# Side-chain swaps in a minibinder against a tail terminator

The target is a tail terminator protein, or possibly one domain of it. Its site consists largely of loops, with neighbouring strand and helix residues, and an 80-residue minibinder meets it mainly through its third helix.

Target sequence: MTEYEYPPGVQVIIQHLKTIGFEVRNERPPESPLPFATVHRVGGGEDEAGITDEGRYAILVFGSSQEEVDTATQKVVRRMKKLAFAGQEKVIIGGKAYFADGARKREERPIDNLDNAIPRRFFGTSLMYDVPMRIVAA

Starting binder sequence: DRARDLYNQLRDALRNNADPETVIKLLKRLVKAFKDSIDSGRPISHRKLHRLFKIAFKKYGKKYKPELFEIYDEFLKAIQ

In silico complex, binder last:
């Protein structure tokens, strides 16, 4: 009998985003280069059927200028759209395949008051995504 | 083509609250046709099938969870 488990959702999204040309992690180490993005699970739960993790994720994008943040954010948004395409992109971690069954952007807003220095040197955008992920064999 | 016809039949059966035995038979046939479509290079979207499984589990899972899960397990193995 096959045992199933819910996918490691934050790591799946991080792995998917590794191709966008800057660091994406679950936290930003001190003094890491910009642009930089973080991924956090901020909500959700199992579907009624118990075969899908209905996770909600925050993706925070940081940069040294508004232009840099906007450019980096566009790369994240474009890459996240591939999780929603019929192309059915697998995300491979340690030789194991994971599938997102959608990726829906729910919010995009600036992160206010990151740096009060004049001129301002630290900028951010907050993205919110619903990313359902089916169970996988353990 | 065969998989698409079965997909449409199952979708309609679920929308019309068909009896569980009919849904289970259609799911079994659909998974077989899906596996054959992978071999031919023209697969139906596995996301669409997953959505139908979610609906079937919601409507019939209280009584028929073991039967539905057996078919779902076969589906998941086919897409690995």
């Amino acid at each position: 009998m096959t045992e199933y488990e819910y996918p490691p959702g934050v790591q799946v999204i991080i792995q998917h985003l590794k191709t966008i040309g800057f660091e994406v992690r679950n936290e930003r180490p001190p003094e890491s280069p910009l642009p930089f993005a973080t991924v956090h699970r901020v909500g959700g739960g199992e579907d009624e059927a118990g075969i899908t993790d209905e996770g909600r994720y925050a993706i925070l994008v940081f940069g040294s200028s508004q232009e840099e943040v906007d450019t980096a954010t566009q790369k994240v948004v474009r890459r996240m759209k591939k999780l929603a395409f019929a192309g059915q992109e697998k995300v491979i971690i340690g030789g194991k395949a994971y599938f997102a069954d959608g990726a829906r952007k729910r919010e995009e807003r600036p992160i206010d008051n990151l740096d009060n220095a004049i001129p301002r040197r630290f900028f951010g955008t907050s993205l919110m995504y619903d990313v359902p992920m089916r169970i996988v064999a353990a | 083509d065969r998989a698409r016809d079965l997909y449409n039949q199952l979708r309609d059966a679920l929308r019309n609250n068909a009896d569980p035995e009919t849904v289970i038979k259609l799911l079994k046939r659909l998974v077989k046709a899906f596996k054959d479509s992978i071999d031919s290079g023209r697969p139906i979207s596995h996301r669409k099938l997953h959505r139908l499984f979610k609906i079937a589990f919601k409507k019939y899972g209280k009584k028929y969870k073991p039967e539905l899960f057996e078919i779902y397990d076969e589906f998941l193995k086919a897409i690995q």

All structures and binding effects here are model predictions, so experiments might show something different. Each variant carries one swap in the binder and is compared with the current lead, which at first is the starting design.

## Arg47His

The Arg47His variant seems, in the model, to bind about as strongly as the current lead, and is not kept. Binder Arg47 hydrogen-bonds to the target backbone at Leu83, Ala84 and Phe85. The shorter histidine retains the bond to Ala84 and forms one to target Asp101, which may offset those it loses.

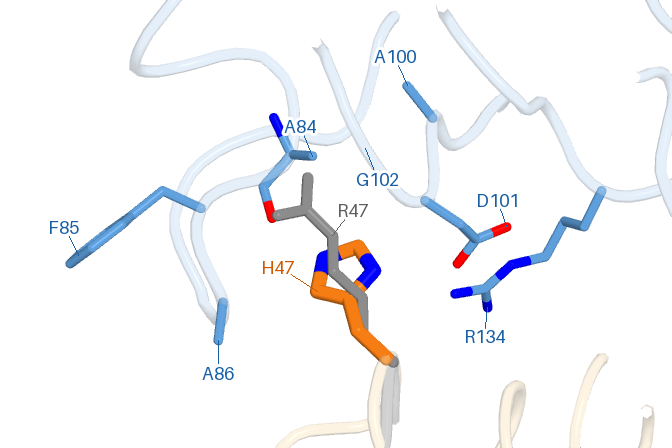
Arg47His near target Ala84, Phe85 and Asp101, with the old side chain in gray, the new one in orange and target residues in blue. Here and below, any dashes link polar atoms that lie close in one sampled model; a bond that most other predictions lack is treated as absent in the text.

## Ser45Gly

Predicted binding moves neither up nor down with Ser45Gly, so the lead stands. Binder Ser45 lies in the loop before the third helix and only grazes target Gln88, suggesting that its side chain contributes little. The glycine cannot be placed reliably.

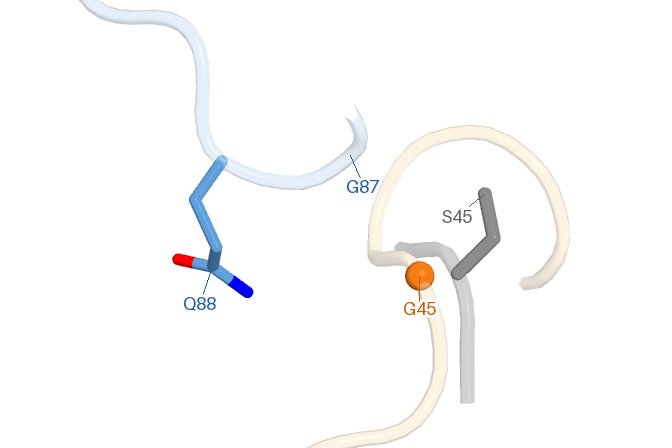
Ser45Gly beside target Gly87 and Gln88.

## Phe57Tyr

Carrying Phe57Tyr, the binder is essentially unchanged in predicted binding, and phenylalanine stays. Its ring rests against target Ala49 and Ile51, both nonpolar. Tyrosine could offer the same aromatic face, but its modelled position is too uncertain to confirm this.

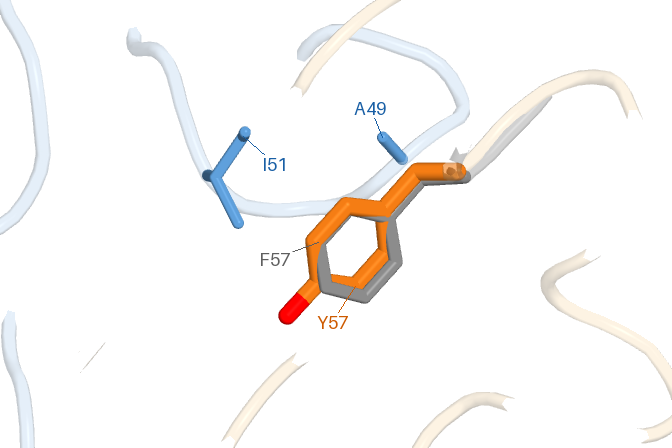
Phe57Tyr with target Ala49 and Ile51.

## Lys54Arg

Lys54Arg is computed to be an affinity-neutral change and is set aside. Binder Lys54 lies against target Ile51 and forms a salt bridge with target Glu54. Arginine keeps that bridge, adds another to target Asp47 and leans on Thr52 in place of Ile51. The extra charge pairing brings no evident benefit, perhaps because water competes for these groups.

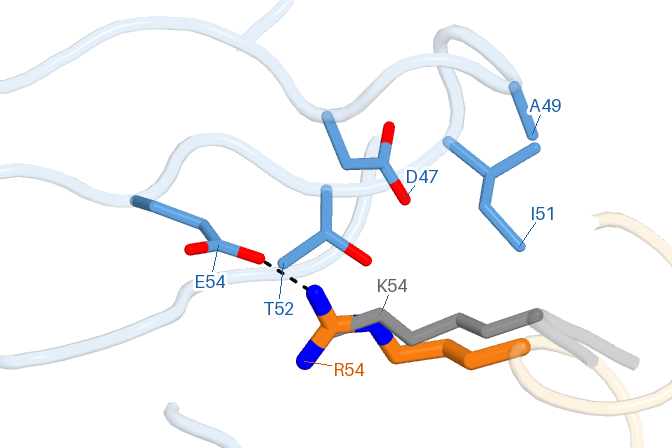
Lys54Arg among target Asp47, Ile51, Thr52 and Glu54.

## His46Ile

The His46Ile variant is predicted to bind less strongly than the current lead and is dropped. Binder His46, early in the third helix, touches target Gln88 and Phe99 and hydrogen-bonds to target Arg134. Isoleucine has no dependable placement, but its hydrocarbon side chain cannot make that bond, a plausible cause of the decline.

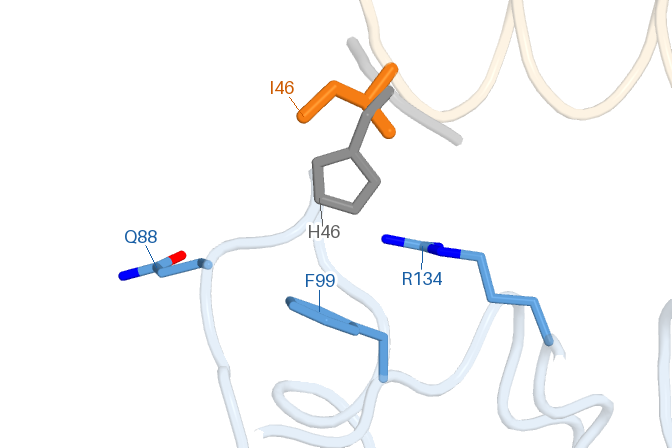
His46Ile with target Gln88, Phe99 and Arg134.

## Asp73Asn

With Asp73Asn, modelled binding goes down, and aspartate is retained. Binder Asp73 hydrogen-bonds to Thr2 and Tyr4 near the target's N-terminus. Asparagine is similar in size but uncharged, with one acceptor oxygen replaced by a donor group. It may therefore be a poorer partner for these residues, although its position is unresolved.

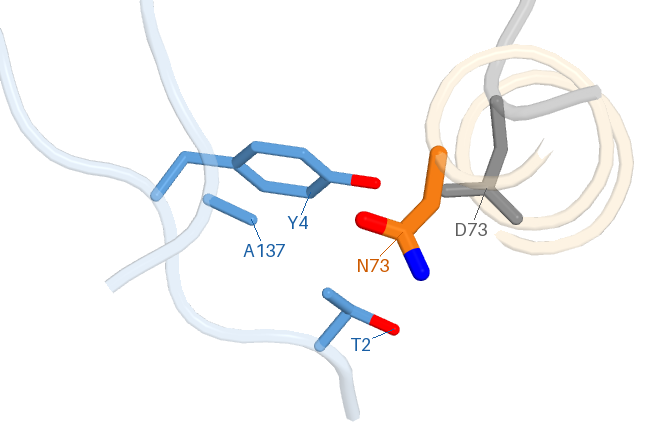
Asp73Asn beside target Thr2 and Tyr4.

## Phe69Met

Carrying Phe69Met, the binder is expected to bind about as well as the current lead, which remains the starting design. Binder Phe69 contacts target Tyr4 and Ile135, whereas methionine reaches only Tyr4. Binder Lys77 also loses its hydrogen bond to target Thr2. In this setting, a flexible nonpolar chain appears to be an adequate substitute for the ring.

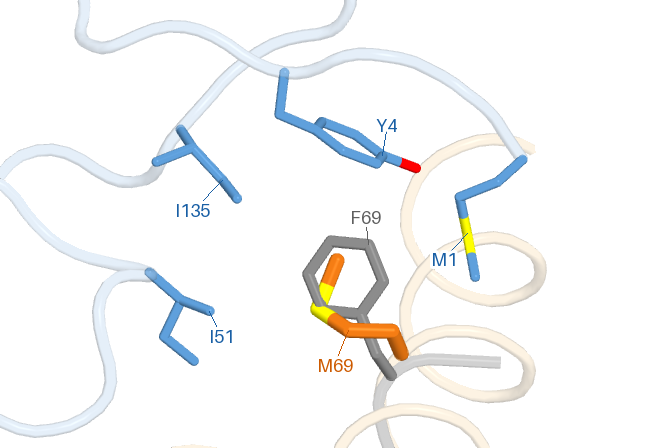
Phe69Met with target Met1, Tyr4, Ile51 and Ile135.

## Leu76Gln

Leu76Gln is predicted to enhance affinity by a large margin, and this variant becomes the current lead. Binder Leu76, late in the third helix, sits against target Tyr4. Glutamine preserves that contact and adds a hydrogen bond to the backbone of target Ile135. Its amide probably satisfies a polar group that leucine cannot.

Other contacts shift too. Binder Arg47 gains a salt bridge with target Asp101, although it loses its bond to Ala84 and approaches the like-charged Arg134. Binder Phe69 reaches target Ile51, while binder His50 gives up target Thr52 and Asp101.

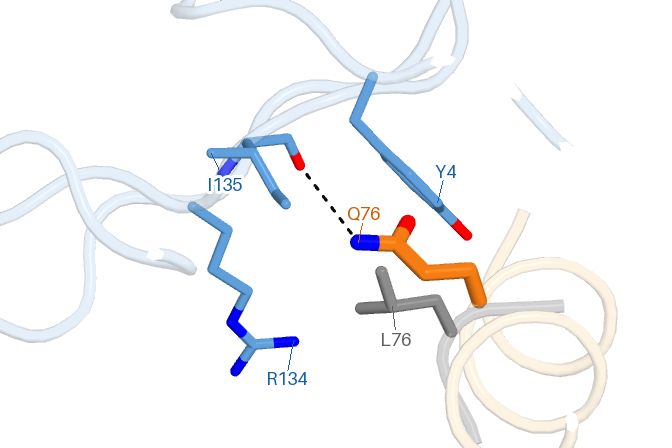
Leu76Gln with target Tyr4, Arg134 and Ile135.

## Phe69Met alongside Gln76

Made in the Gln76 design, the Phe69Met variant appears in the model to bind less strongly than the current lead, and is not adopted. Binder Phe69 now spans target Met1, Tyr4, Ile51 and Ile135, while methionine again reaches only Tyr4. Binder Tyr72 and Asp73 also lose packing against Tyr4. The ring seems to have more to lose here, which could explain why the same swap was tolerated earlier.

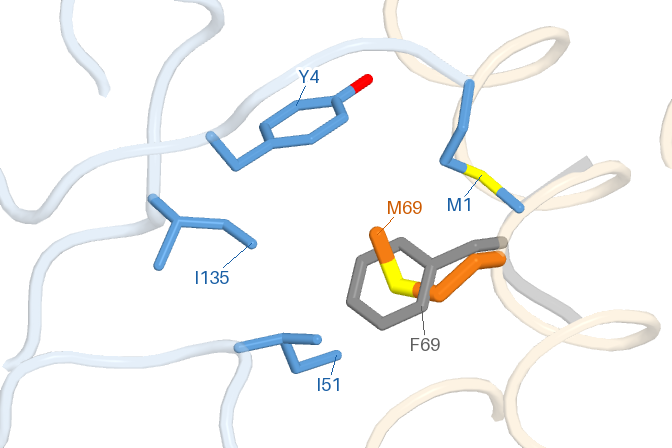
Phe69Met in the Gln76 design, with target Met1, Tyr4, Ile51 and Ile135.

## His50Tyr

For His50Tyr, the predicted direction of binding is downward, so histidine stays. Binder His50 fits against target Ile51 and Arg134. Tyrosine keeps these contacts, touches target Asp101 and hydrogen-bonds to Thr52 and the Ile51 backbone. However, binder Tyr72 loses contact with target Ile51 and Ile135. The larger ring may gain its local bonds at the expense of nonpolar packing further along the helix.

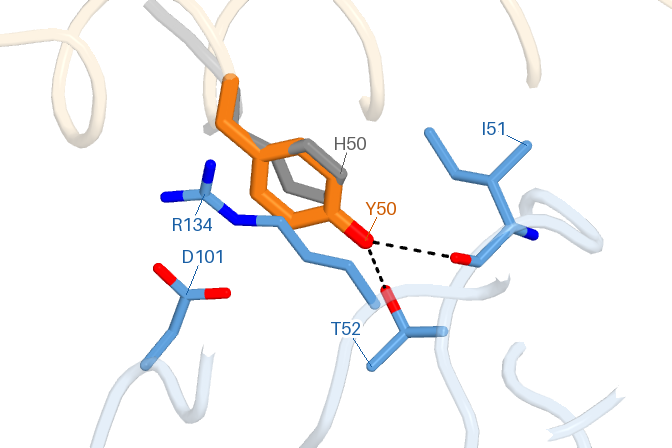
His50Tyr among target Ile51, Thr52, Asp101 and Arg134.

## Asp73Glu

Carrying Asp73Glu, the binder is severely impaired in predicted binding, and the swap is discarded. Glutamate still touches target Tyr4 but loses aspartate's hydrogen bonds to Thr2 and Tyr4. The charge is the same, so the extra methylene probably carries the carboxylate out of position. Together with Asp73Asn, this suggests a need for both short reach and an acidic group.

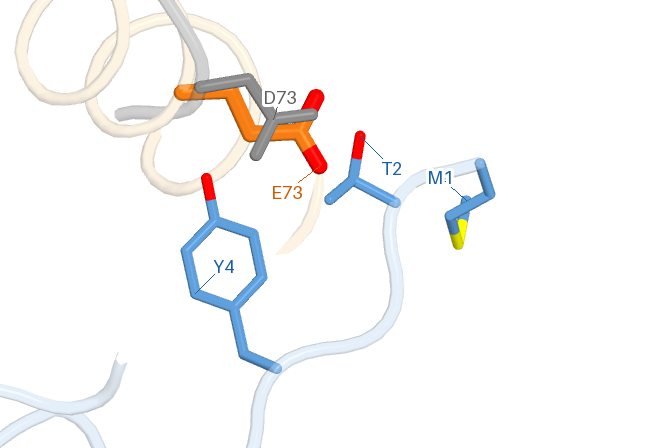
Asp73Glu near target Met1, Thr2 and Tyr4.

## Arg47Lys

Arg47Lys is affinity-neutral in the model, and arginine is kept. In the current lead, binder Arg47 bonds to the target backbone at Leu83 and Ala100 and forms a salt bridge with Asp101. Lysine instead touches target Gly87 and Asp101 and bonds to the Asp101 backbone. As with histidine, another hydrogen-bond donor seems able to find its own partners here.

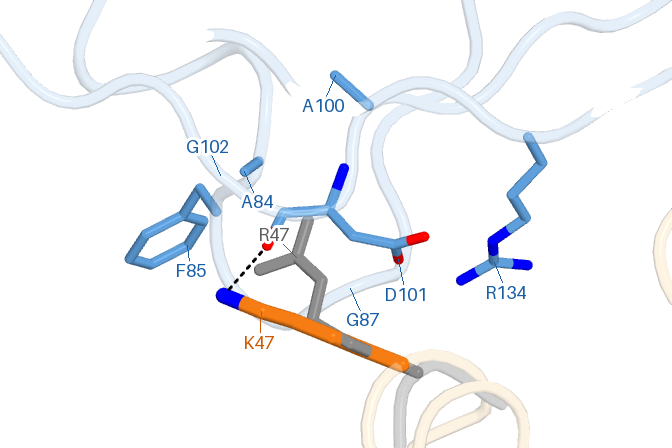
Arg47Lys with target Gly87, Ala100, Asp101 and Arg134.

## Tyr72Arg

The Tyr72Arg variant is expected to bind far less strongly than the current lead and goes no further. Binder Tyr72 nestles against target Tyr4, Ile51 and Ile135. The model cannot settle on a position for arginine. The likely cost is the replacement of a broad aromatic face with a flexible, charged chain on a largely nonpolar patch.

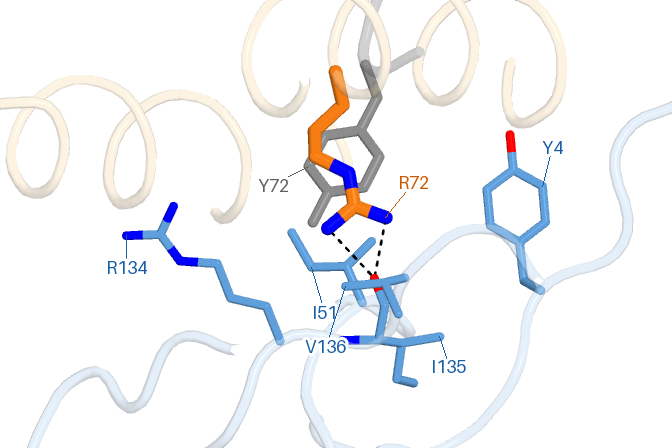
Tyr72Arg with target Tyr4, Ile51, Arg134 and Ile135.

## Gln80Asn

Computed binding falls with Gln80Asn, leaving the lead unchanged. Gln80, the binder's last residue, hydrogen-bonds through its backbone to target Lys90. Asparagine makes only glancing contact with target Lys90, Ala97 and Phe99. Because the lost bond comes from the main chain, the shorter side chain may act indirectly, by altering how the binder's end sits.

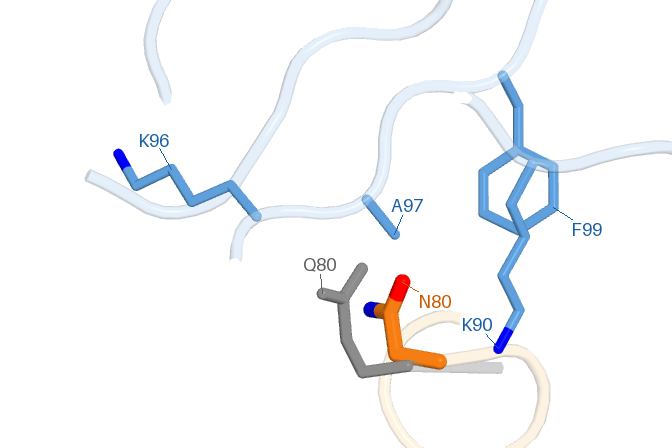
Gln80Asn near target Lys90, Lys96, Ala97 and Phe99.

## His46Lys

Carrying His46Lys, the binder is greatly weakened in modelled binding, and the swap is not kept. In the current lead, binder His46 touches target Phe99 and hydrogen-bonds to Arg134. Lysine's placement is uncertain, but it cannot accept a hydrogen bond from arginine and would bring a positive charge near it. Repulsion could explain why it fares worse than isoleucine did.

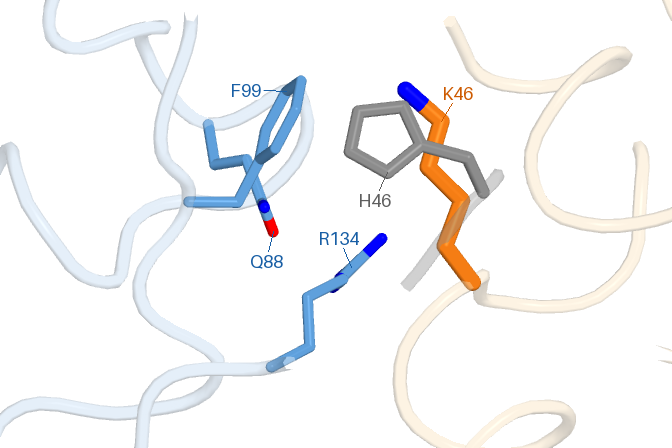
His46Lys with target Gln88, Phe99 and Arg134.

## Lys54His

Lys54His is predicted to be an affinity-neutral change, so lysine remains. Histidine gives up the salt bridge with target Glu54 and the contact with Ile51, but hydrogen-bonds to target Asp47 and Thr52 and touches Ala49. Salt bridges from binder Arg47 to target Asp101 and from binder Lys58 to target Glu48 also disappear. The new polar contacts may compensate, suggesting that these charge pairs are replaceable.

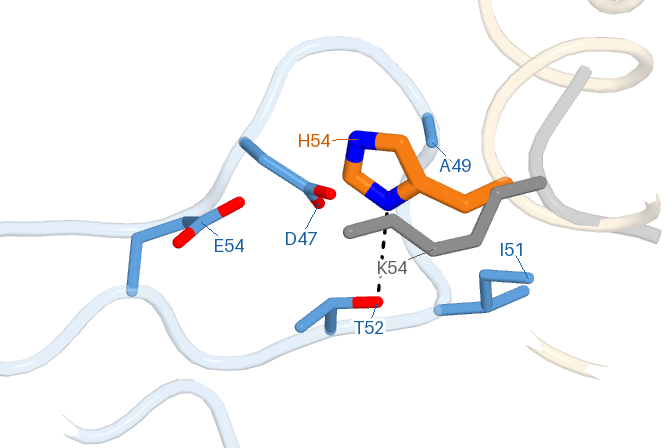
Lys54His among target Asp47, Ala49, Thr52 and Glu54.

## Phe69Tyr

The Phe69Tyr variant seems, by computation, to bind less strongly than the current lead and is dropped. Like methionine, tyrosine retains target Tyr4 but loses Met1, Ile51 and Ile135. Its hydroxyl may be hard to accommodate among these nonpolar side chains, displacing the ring. Aromatic character alone does not appear sufficient.

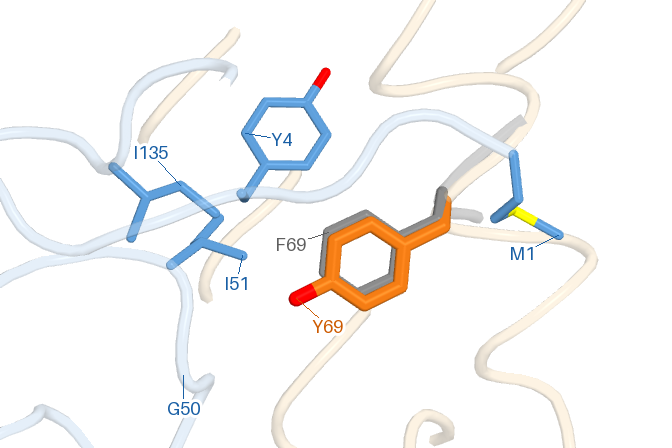
Phe69Tyr with target Met1, Tyr4, Ile51 and Ile135.

## His46Ser

Predicted binding goes up with His46Ser, and this variant becomes the current lead. Serine gives up histidine's contact with target Phe99 but keeps the hydrogen bond to Arg134. Binder Arg47 moves away from that like-charged residue and trades its bond to the target's Ala100 backbone for one to Ala84. Binder His50 regains its bond to target Thr52.

A small hydroxyl-bearing side chain may satisfy Arg134 while leaving its neighbours room to settle. This fits the results for isoleucine and lysine, neither of which can accept that bond.

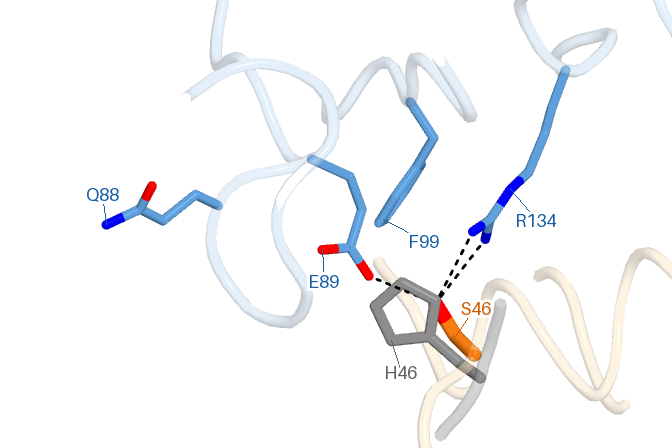
His46Ser with target Gln88, Glu89, Phe99 and Arg134.

## Gln76Lys

Carrying Gln76Lys, the binder is sharply impaired in predicted binding, so glutamine stays. Lysine keeps both the contact with target Tyr4 and the hydrogen bond to the Ile135 backbone, while binder Gln80 loses its bond to the backbone of target Ala97. These contacts do not readily explain so large a drop. One possibility is that a positive charge is costly between the Tyr4 ring and nearby target Arg134.

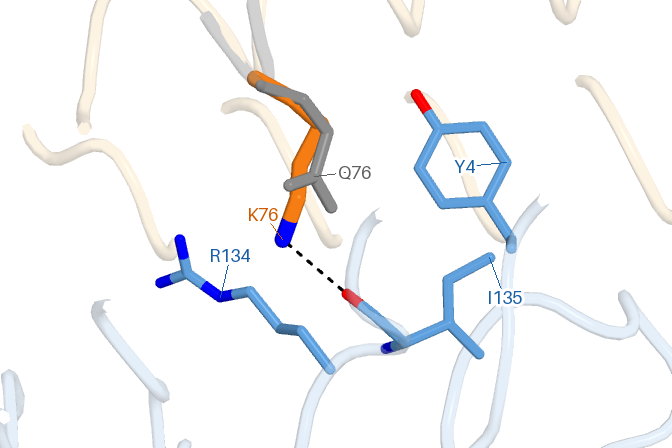
Gln76Lys with target Tyr4, Arg134 and Ile135.

## Final design

The best design carries Leu76Gln and His46Ser. It is predicted to bind far better than the starting design, and its interface is modelled with confidence.

Final binder sequence: DRARDLYNQLRDALRNNADPETVIKLLKRLVKAFKDSIDSGRPISSRKLHRLFKIAFKKYGKKYKPELFEIYDEFQKAIQ

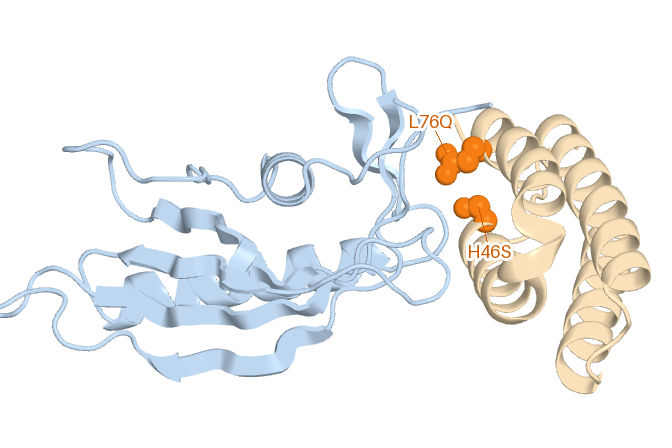
The whole final complex, with the target in pale blue, the binder in pale orange and the side chains that differ from the start as orange spheres.

## What the target wants from a binder

The predictions favor a helix that covers the nonpolar patch formed by target Tyr4, Ile51 and Ile135 and supplies well-placed hydrogen bonds around it. Binder Phe69 and Tyr72 cover the patch. Arginine at 72 is strongly disfavored, and with Gln76 present, both methionine and tyrosine fall short at 69.

The polar positions are selective. Binder position 73 favors aspartate for target Thr2 and Tyr4, over asparagine and especially glutamate. Position 76 favors glutamine, a neutral donor to the target's Ile135 backbone, and position 46 favors serine, a small, neutral partner for target Arg134. Lysine is best avoided at both, as is isoleucine at 46. Histidine is preferred to the bulkier tyrosine at 50, and glutamine to the shorter asparagine at 80.

Binder positions 47 and 54 accept arginine, lysine or histidine, while 45 tolerates glycine and 57 tolerates tyrosine. Extra contacts alone do not ensure better predicted binding: the favored swaps add or preserve a hydrogen bond with a neutral side chain and leave the aromatic packing on the nonpolar patch in place.